# Fitting a nanobody to a helical face of a DUF835 protein

A surface that mixes hydrophobic and charged side chains poses a chemical problem: a binder has to cover the oily groups while leaving the charges paired or in water. The site on this DUF835 domain-containing protein from Thermococcus sp. was such a surface, with tryptophan, isoleucine and leucine set among acidic and basic residues on helices. All structures and binding effects described here were predicted by computation, and none was measured.

Target sequence: MMSLRNRPRSSGRRVVDYRRLPSILKASAGNNLVISRRPPEELEKYGVDYIWVAKVPHPKAIPPSKLHVIEQEVWDRLQREGSNVILDATEYLMIENGVEPTLRFIGKLRDITILHGGEFYVTVSDGLEGRVLSVLRRIVE

Starting nanobody: QVQLVESGGGLVQAGGSLRLSCAASGSISSNDVMGWYRQAPGKQRELVAAIIDPRLRMYADSVKGRFTLSRDNAKNTVYLQMNSLKPEDTAVYYCNVLGDRFYWGQGTQVTVSS

The predicted pose of the binder on its target:
């Protein structure tokens, strides 16, 4: 039985408030890979695999400007172990790279995740501009 | 609605080459993600290679360096050039498009004999 199916675009909310990250992780089936700007000590208490989006040296850190490195790392990790992917760095990446490049990046991560049979989620804060939020939802949901 | 037709499969000796084609028709955008999966007997279907945007091509580790994915947008056709084939590459190869949903071809058999 193939793990991928002829499934429609995701239904239900995939763009969610950042404060819901713990709830998403508890509710998600299977393994989770979290791409986040939250500090590693917080991410580690969730017990999930993660990529830390940060400009400082750390074994799990990738700088926010290195979008292609994040894409490749997500691909490589999903090749080893299928998982859901949660992007928890949207506004930070938009500040660092601009809105349009970040939206393209989000679309690529969604596609990489779906190709490997996982579910893709994005967190946002209250501060995200409504037109940008609408475009983001169209990409992800 | 998308229709996919694979061709180019067959029997080949180890070390040989095959070129798979997947012609897509219907409601296709040039930006739709296209790729190849394969399924060996008794195994789950696995992702082999994908074109995620015009510039991004990604490959499974097991085929990297041996398989090359290309796309002819004028013909809405994706090709998988498979070189240095191994018996382990024996499988049914499926073309796929990820548009509003997954669309699958019927599959083409590749058999690599030792």

Numbering is sequential along each chain and follows no antibody scheme. In the starting model, the binder's CDR2 lay against target W75, K108 and I112, CDR1 met D111 and L115, and CDR3 reached I114 and the target's N-terminal segment. Binder framework residues Y37 and L47 also contacted target L115. Each mutant was made from the running best, initially this design.

## L56→S + Y59→G

In the binder's CDR2, L56 grazed target E71 and K108, and Y59 made a backbone hydrogen bond to target W75. The mutant was predicted to bind worse and was dropped. G59 kept the hydrogen bond and binder M58 gained target E71, but binder I52 lost its packing on W75 and L115. The smaller residues may have let the loop shift.

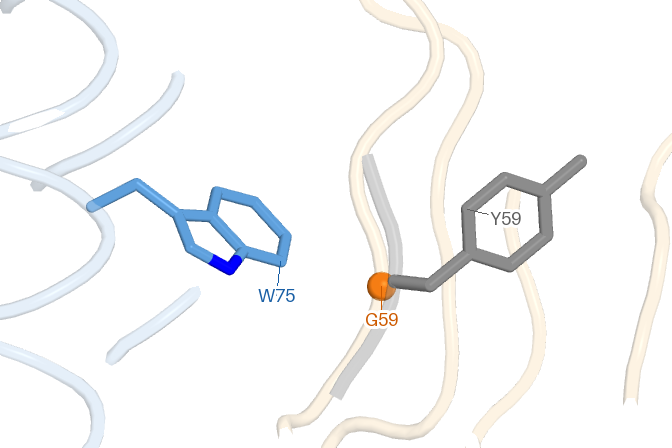
Y59→G beside target W75, with the old side chain in gray, the new residue in orange and the target in blue. In every panel, a dashed line is a polar contact in that particular model; the discussion ignores those that don't recur across predictions.

## L56→F + Y103→L

Binder L56 was replaced again, along with CDR3 residue Y103, which brushed target N6. The modelled interface deteriorated sharply. F56 lay against target E71, Q72, W75 and I112, but binder I52 lost W75 and binder F102 lost target L4. The ring may have made its contacts at the expense of existing packing.

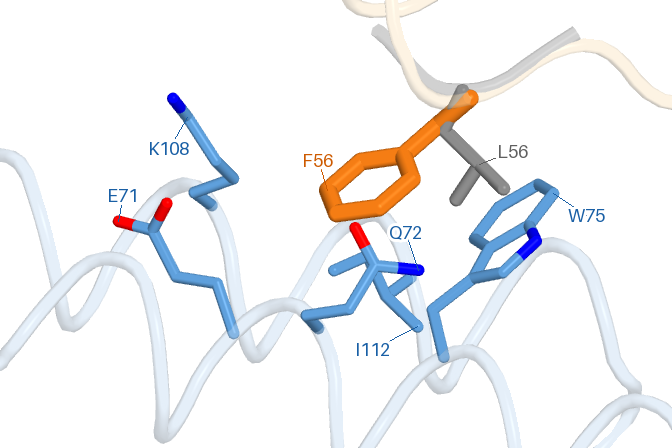
L56→F near target E71, Q72, W75, K108 and I112, with the old binder laid onto the new pose.

## I52→K + D53→A

In CDR2, I52 nestled among target W75, K108, I112 and L115, while D53 formed a salt bridge with K108. The result was a large predicted loss, and the binder could not be placed reliably. Putting a positive charge on hydrophobic surface beside K108 was a plausible cause, although this pair did not separate the replacements.

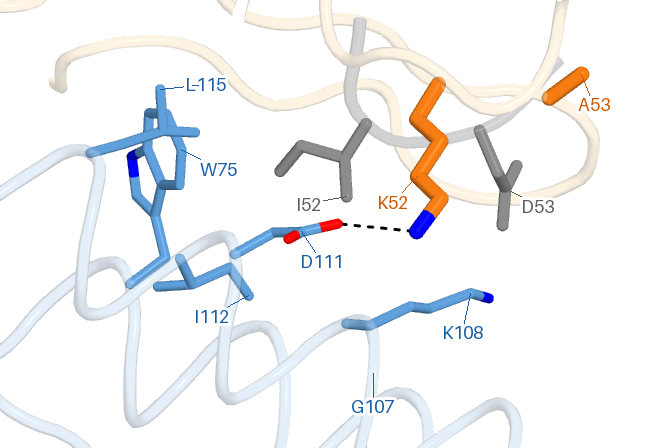
I52→K + D53→A among target W75, K108, D111, I112 and L115.

## L56→I + Y103→W

Both binder positions were peripheral, with L56 skimming target E71 and K108 and Y103 skimming N6. These replacements were expected to reduce affinity greatly. I56 rested on K108, W103 found no lasting partner, and binder F102 again lost target L4. That loss accompanied both Y103 replacements, hinting at a disturbed CDR3, but it hardly explained so large an effect.

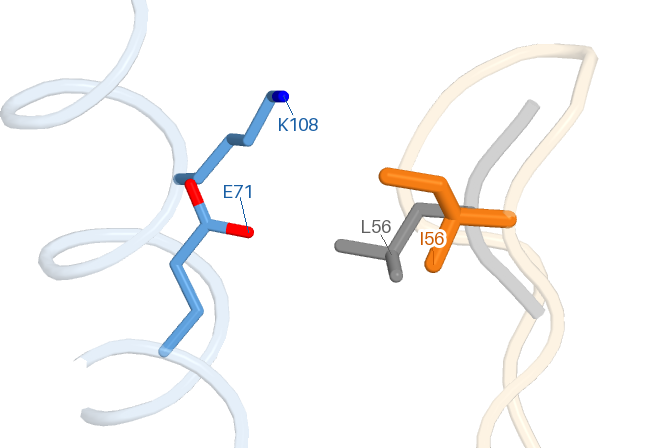
L56→I beside target E71 and K108.

## D100→E

CDR3 residue D100, in marginal contact with target R9, was lengthened by a methylene. Predicted binding was essentially unchanged, and the starting design remained the running best. E100 had no persistent target contact, suggesting that the longer acid simply stayed in solvent.

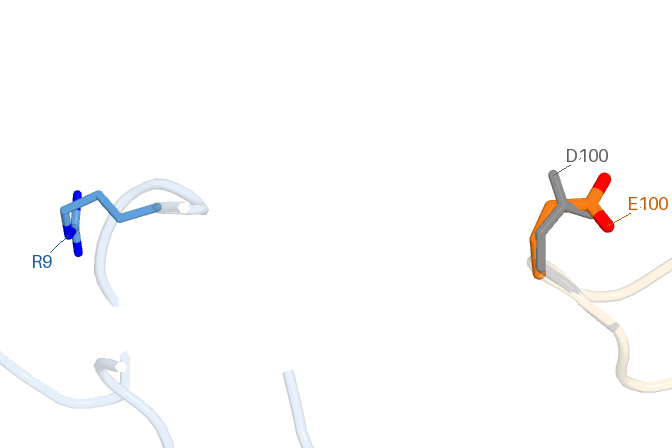
D100→E near target R9.

## D53→Q + L98→N

Amides replaced binder D53, the salt-bridge partner of target K108, and CDR3 residue L98, which leaned on target I114. This mutant was predicted to bind far worse, and no dependable pose emerged. A short polar asparagine would probably cover I114 poorly, but its effect could not be separated from that of Q53.

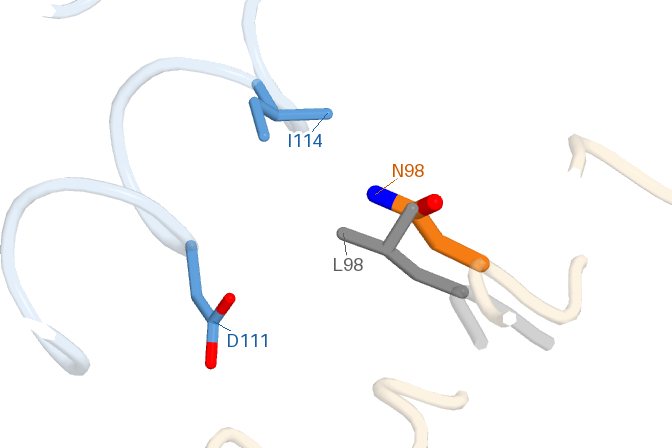
L98→N beside target D111 and I114.

## L56→F

Here binder L56, at the fringe of target E71 and K108, was the only residue replaced. A large predicted loss followed, with the binding geometry left uncertain. Phenylalanine was therefore unfavorable even without Y103→L. Leucine may have suited the shape of CDR2 in a way that its sparse target contacts did not reveal.

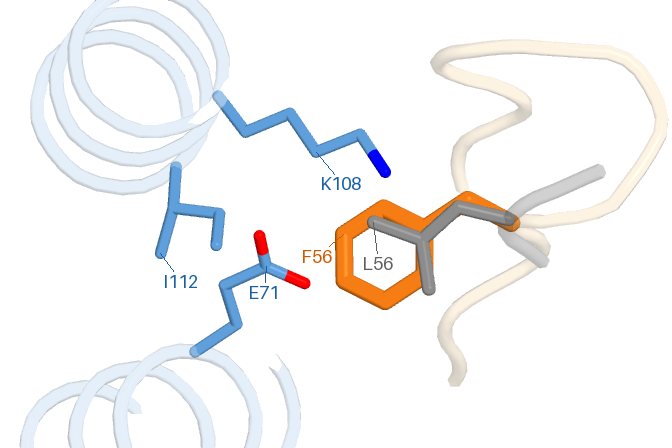
L56→F near target E71, K108 and I112.

## I52→Q

Glutamine took the place of binder I52 against target W75, K108, I112 and L115. The replacement was expected to reduce affinity severely, and the complex had no well-defined arrangement. Since even a neutral polar group fared badly, the position appeared to need hydrocarbon, consistent with the earlier lysine mutant.

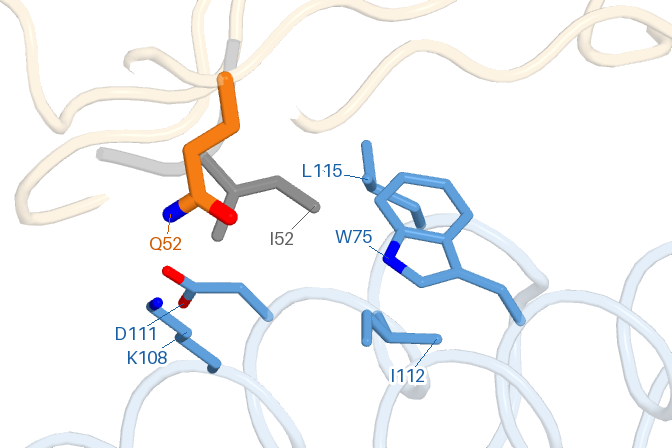
I52→Q among target W75, K108, D111, I112 and L115.

## I52→V + L98→F

This pair shortened binder I52, on the patch around target I112, and enlarged binder L98, on target I114. The modelled interface deteriorated greatly, leaving no trustworthy contacts to inspect. Both residues remained hydrophobic, so shape probably mattered too: valine may have left a gap, phenylalanine may have crowded its neighbors, or both.

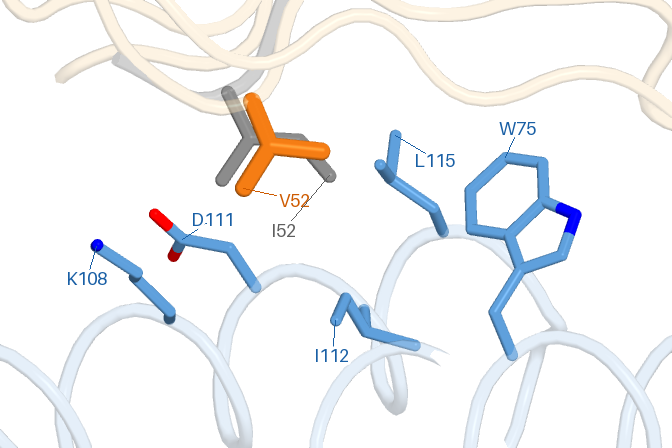
I52→V among target W75, K108, D111, I112 and L115.

## V33→L + D100→T

V33 in CDR1 sat against target D111 and L115, while binder D100 only just reached R9. The mutant was predicted to bind much worse and could not be positioned with confidence. Crowding by the longer leucine was one possibility, though tolerance of glutamate at position 100 did not establish tolerance of threonine.

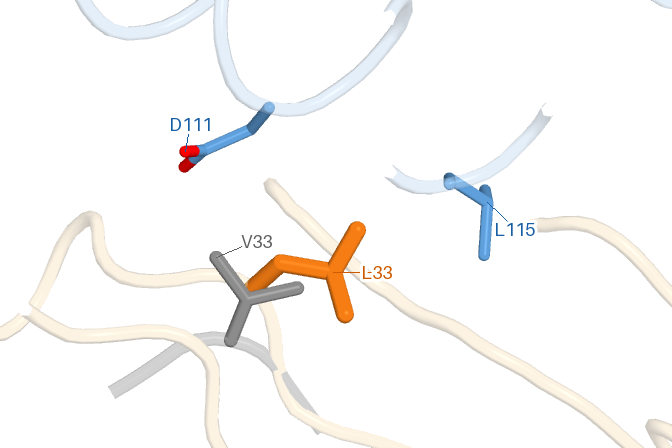
V33→L beside target D111 and L115.

## A50→P + L98→V

A50, at the start of CDR2, lightly touched target L115, and binder L98 covered I114. The predicted loss was large, so the starting design was still the running best. With no reliable pose, the cause remained open. Proline could have distorted the strand leading into CDR2, or valine could have fallen short of I114.

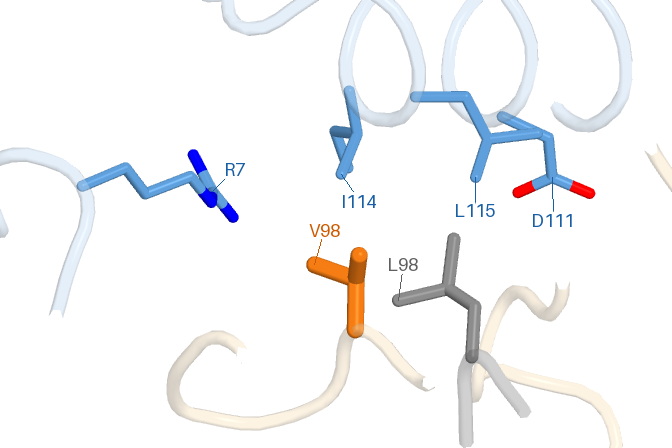
L98→V near target R7, D111, I114 and L115.

## G99→R + F102→M

In CDR3, G99 grazed target R9, and F102 lay against target L4, R5, R7 and I114. The modelled interface improved greatly, and this mutant became the running best.

M102 packed against I114 and L115, giving up the N-terminal contacts, while R99 had no stable target partner. Binder A50 gained target W75, whereas binder Y37 lost L4 and binder I52 lost W75 and L115. Flexible methionine may have let the nanobody settle more comfortably on the helices. Replacing glycine could also have stiffened CDR3, and neither replacement was examined alone.

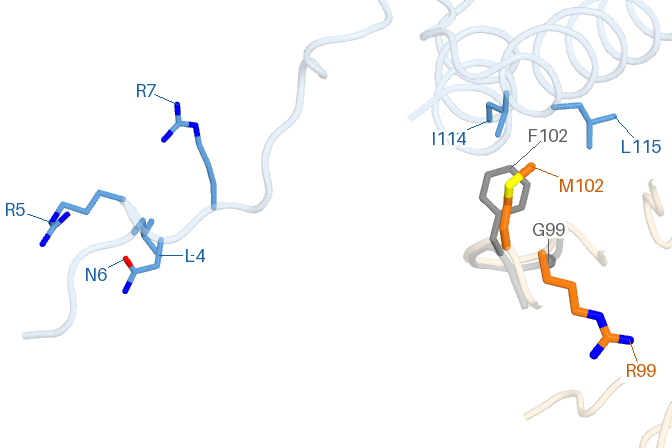
G99→R + F102→M with target L4, R5, N6, R7, I114 and L115.

## D53→A

In the new running best, binder D53 still formed its salt bridge with target K108. Alanine there was expected to enhance affinity, and it was carried forward with R99 and M102. A53 only brushed K108, while binder L47 gained a backbone hydrogen bond to target Q79.

The salt bridge may not have repaid the cost of stripping water from aspartate, or the smaller residue may have allowed better seating. In hindsight, this pointed toward I52→K and L98→N in the earlier pairs involving position 53, although those had a different CDR3 background.

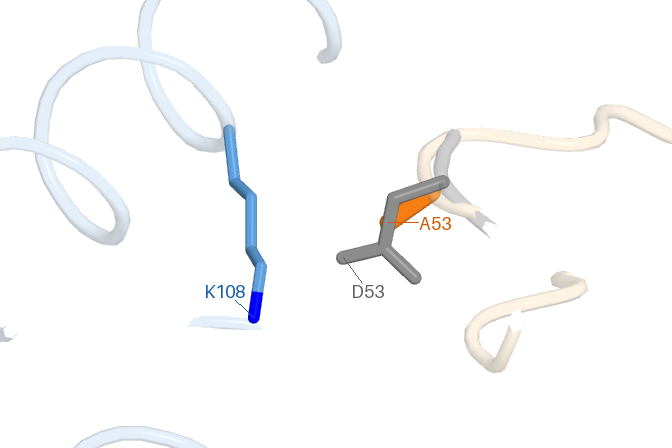
D53→A beside target K108.

## R55→D

This replacement reversed the charge of CDR2 residue R55, which had no lasting target contact in the running best. Predicted affinity stayed about level, and the replacement was not kept. D55 formed a salt bridge with target K108, and binder L56 also packed against that lysine. Again, pairing with K108 seemed to offer little net benefit, perhaps because water already satisfied the charges.

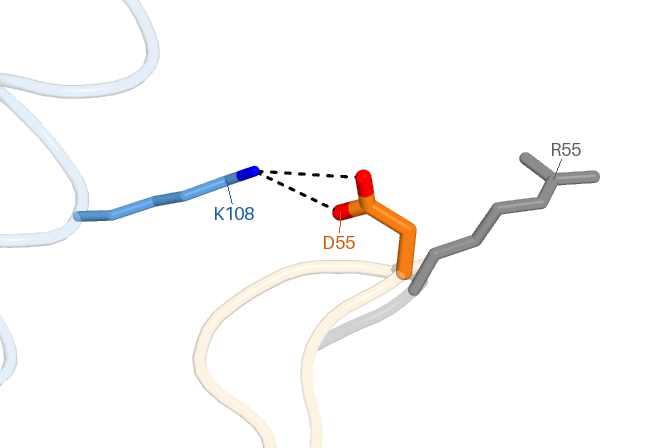
R55→D near target K108, with the old binder laid onto the new pose.

## M58→W

M58 in CDR2 fitted against target Q72, W75 and I112. With tryptophan there, the nanobody was predicted to bind far worse. No convincing pose was found, but a rigid indole was probably too bulky for a space occupied by a slender, flexible chain.

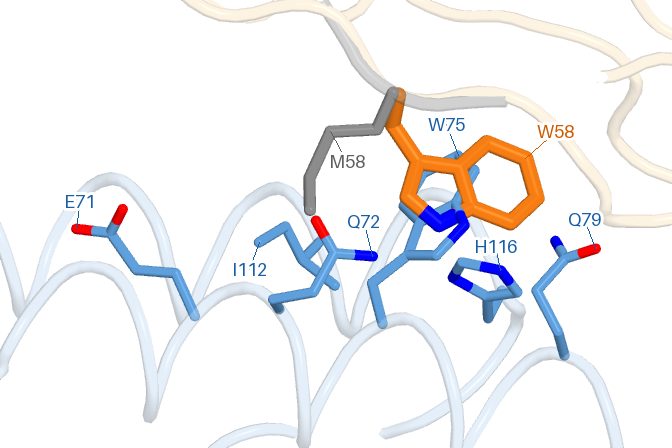
M58→W laid onto the earlier design's pose, near target residues including Q72, W75 and I112.

## I52→Y

In the running best, binder I52 contacted target K108 and I112. Replacing it with tyrosine brought a large predicted loss and left the binder's placement unresolved. Together with the lysine, glutamine and valine mutants, this suggested a site suited to a nonpolar side chain of isoleucine's size.

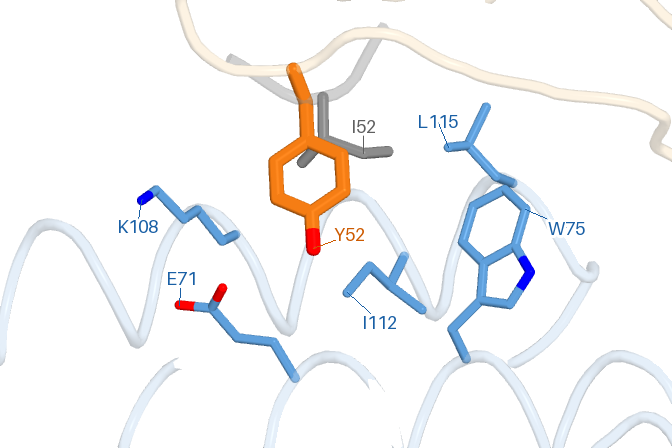
I52→Y among target E71, W75, K108, I112 and L115.

## L98→I

Binder L98, by now resting on target D111, I114 and L115, was exchanged for its isomer. The modelled interface deteriorated, and leucine was retained. I98 held I114 and L115 but lost D111. Branching nearer the backbone probably covered this surface less well, and a preference for leucine's shape also fitted the pairs containing asparagine, phenylalanine or valine here.

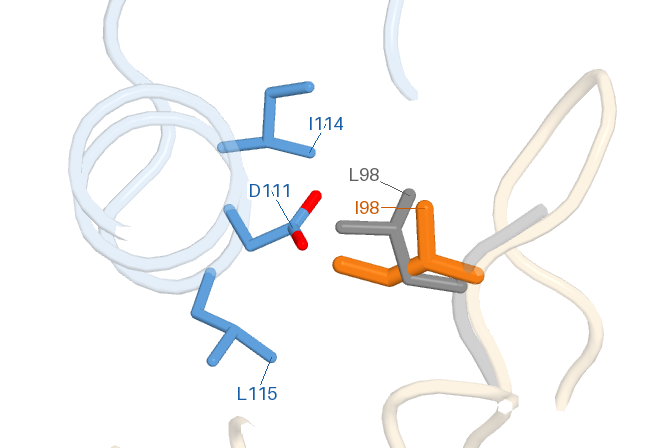
L98→I beside target D111, I114 and L115, with the old binder laid onto the new pose.

## D53→A + G99→R + F102→M

The best design overall carried these three replacements. It was predicted to bind far better than the starting nanobody, and its interface was modelled with confidence.

Final sequence: QVQLVESGGGLVQAGGSLRLSCAASGSISSNDVMGWYRQAPGKQRELVAAIIAPRLRMYADSVKGRFTLSRDNAKNTVYLQMNSLKPEDTAVYYCNVLRDRMYWGQGTQVTVSS

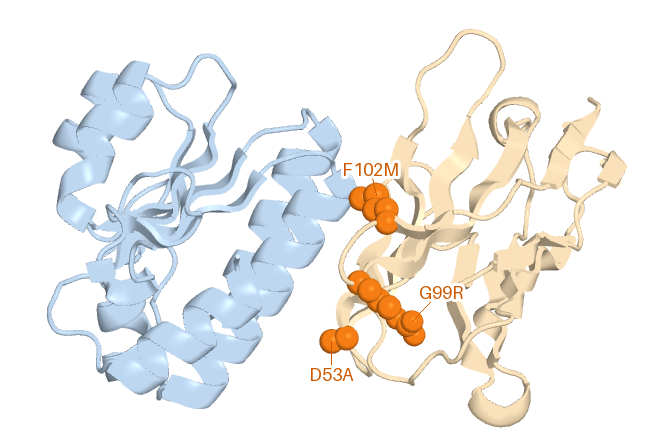
The whole final complex, with the target in pale blue, the binder in pale orange and the side chains that differ from the start as orange spheres.

## What this target wants from a binder

The predictions favored closely fitted, mostly aliphatic side chains over target W75, I112, I114 and L115. In CDR2, that meant isoleucine at 52 against target K108 and I112, flexible methionine at 58 against Q72, W75 and I112, and a small alanine at 50 beside W75. Binder V33 and L98 covered target D111 and L115, with L98 also reaching I114. The framework added packing, along with hydrogen bonds involving backbone from Y37 to target L115 and from L47 to target Q79, while binder Y59 made another to W75.

The models also preferred methionine at binder position 102 together with arginine at 99, alanine over aspartate at 53, and the original leucine at 56. They disfavored aromatic replacements at 52, 56 and 58, polar groups at 52, and altered branching at 98. Salt bridges to target K108 brought no predicted gain where they were examined alone, so the predictions favored matching the shape of the hydrophobic patch over pairing with that neighboring charge.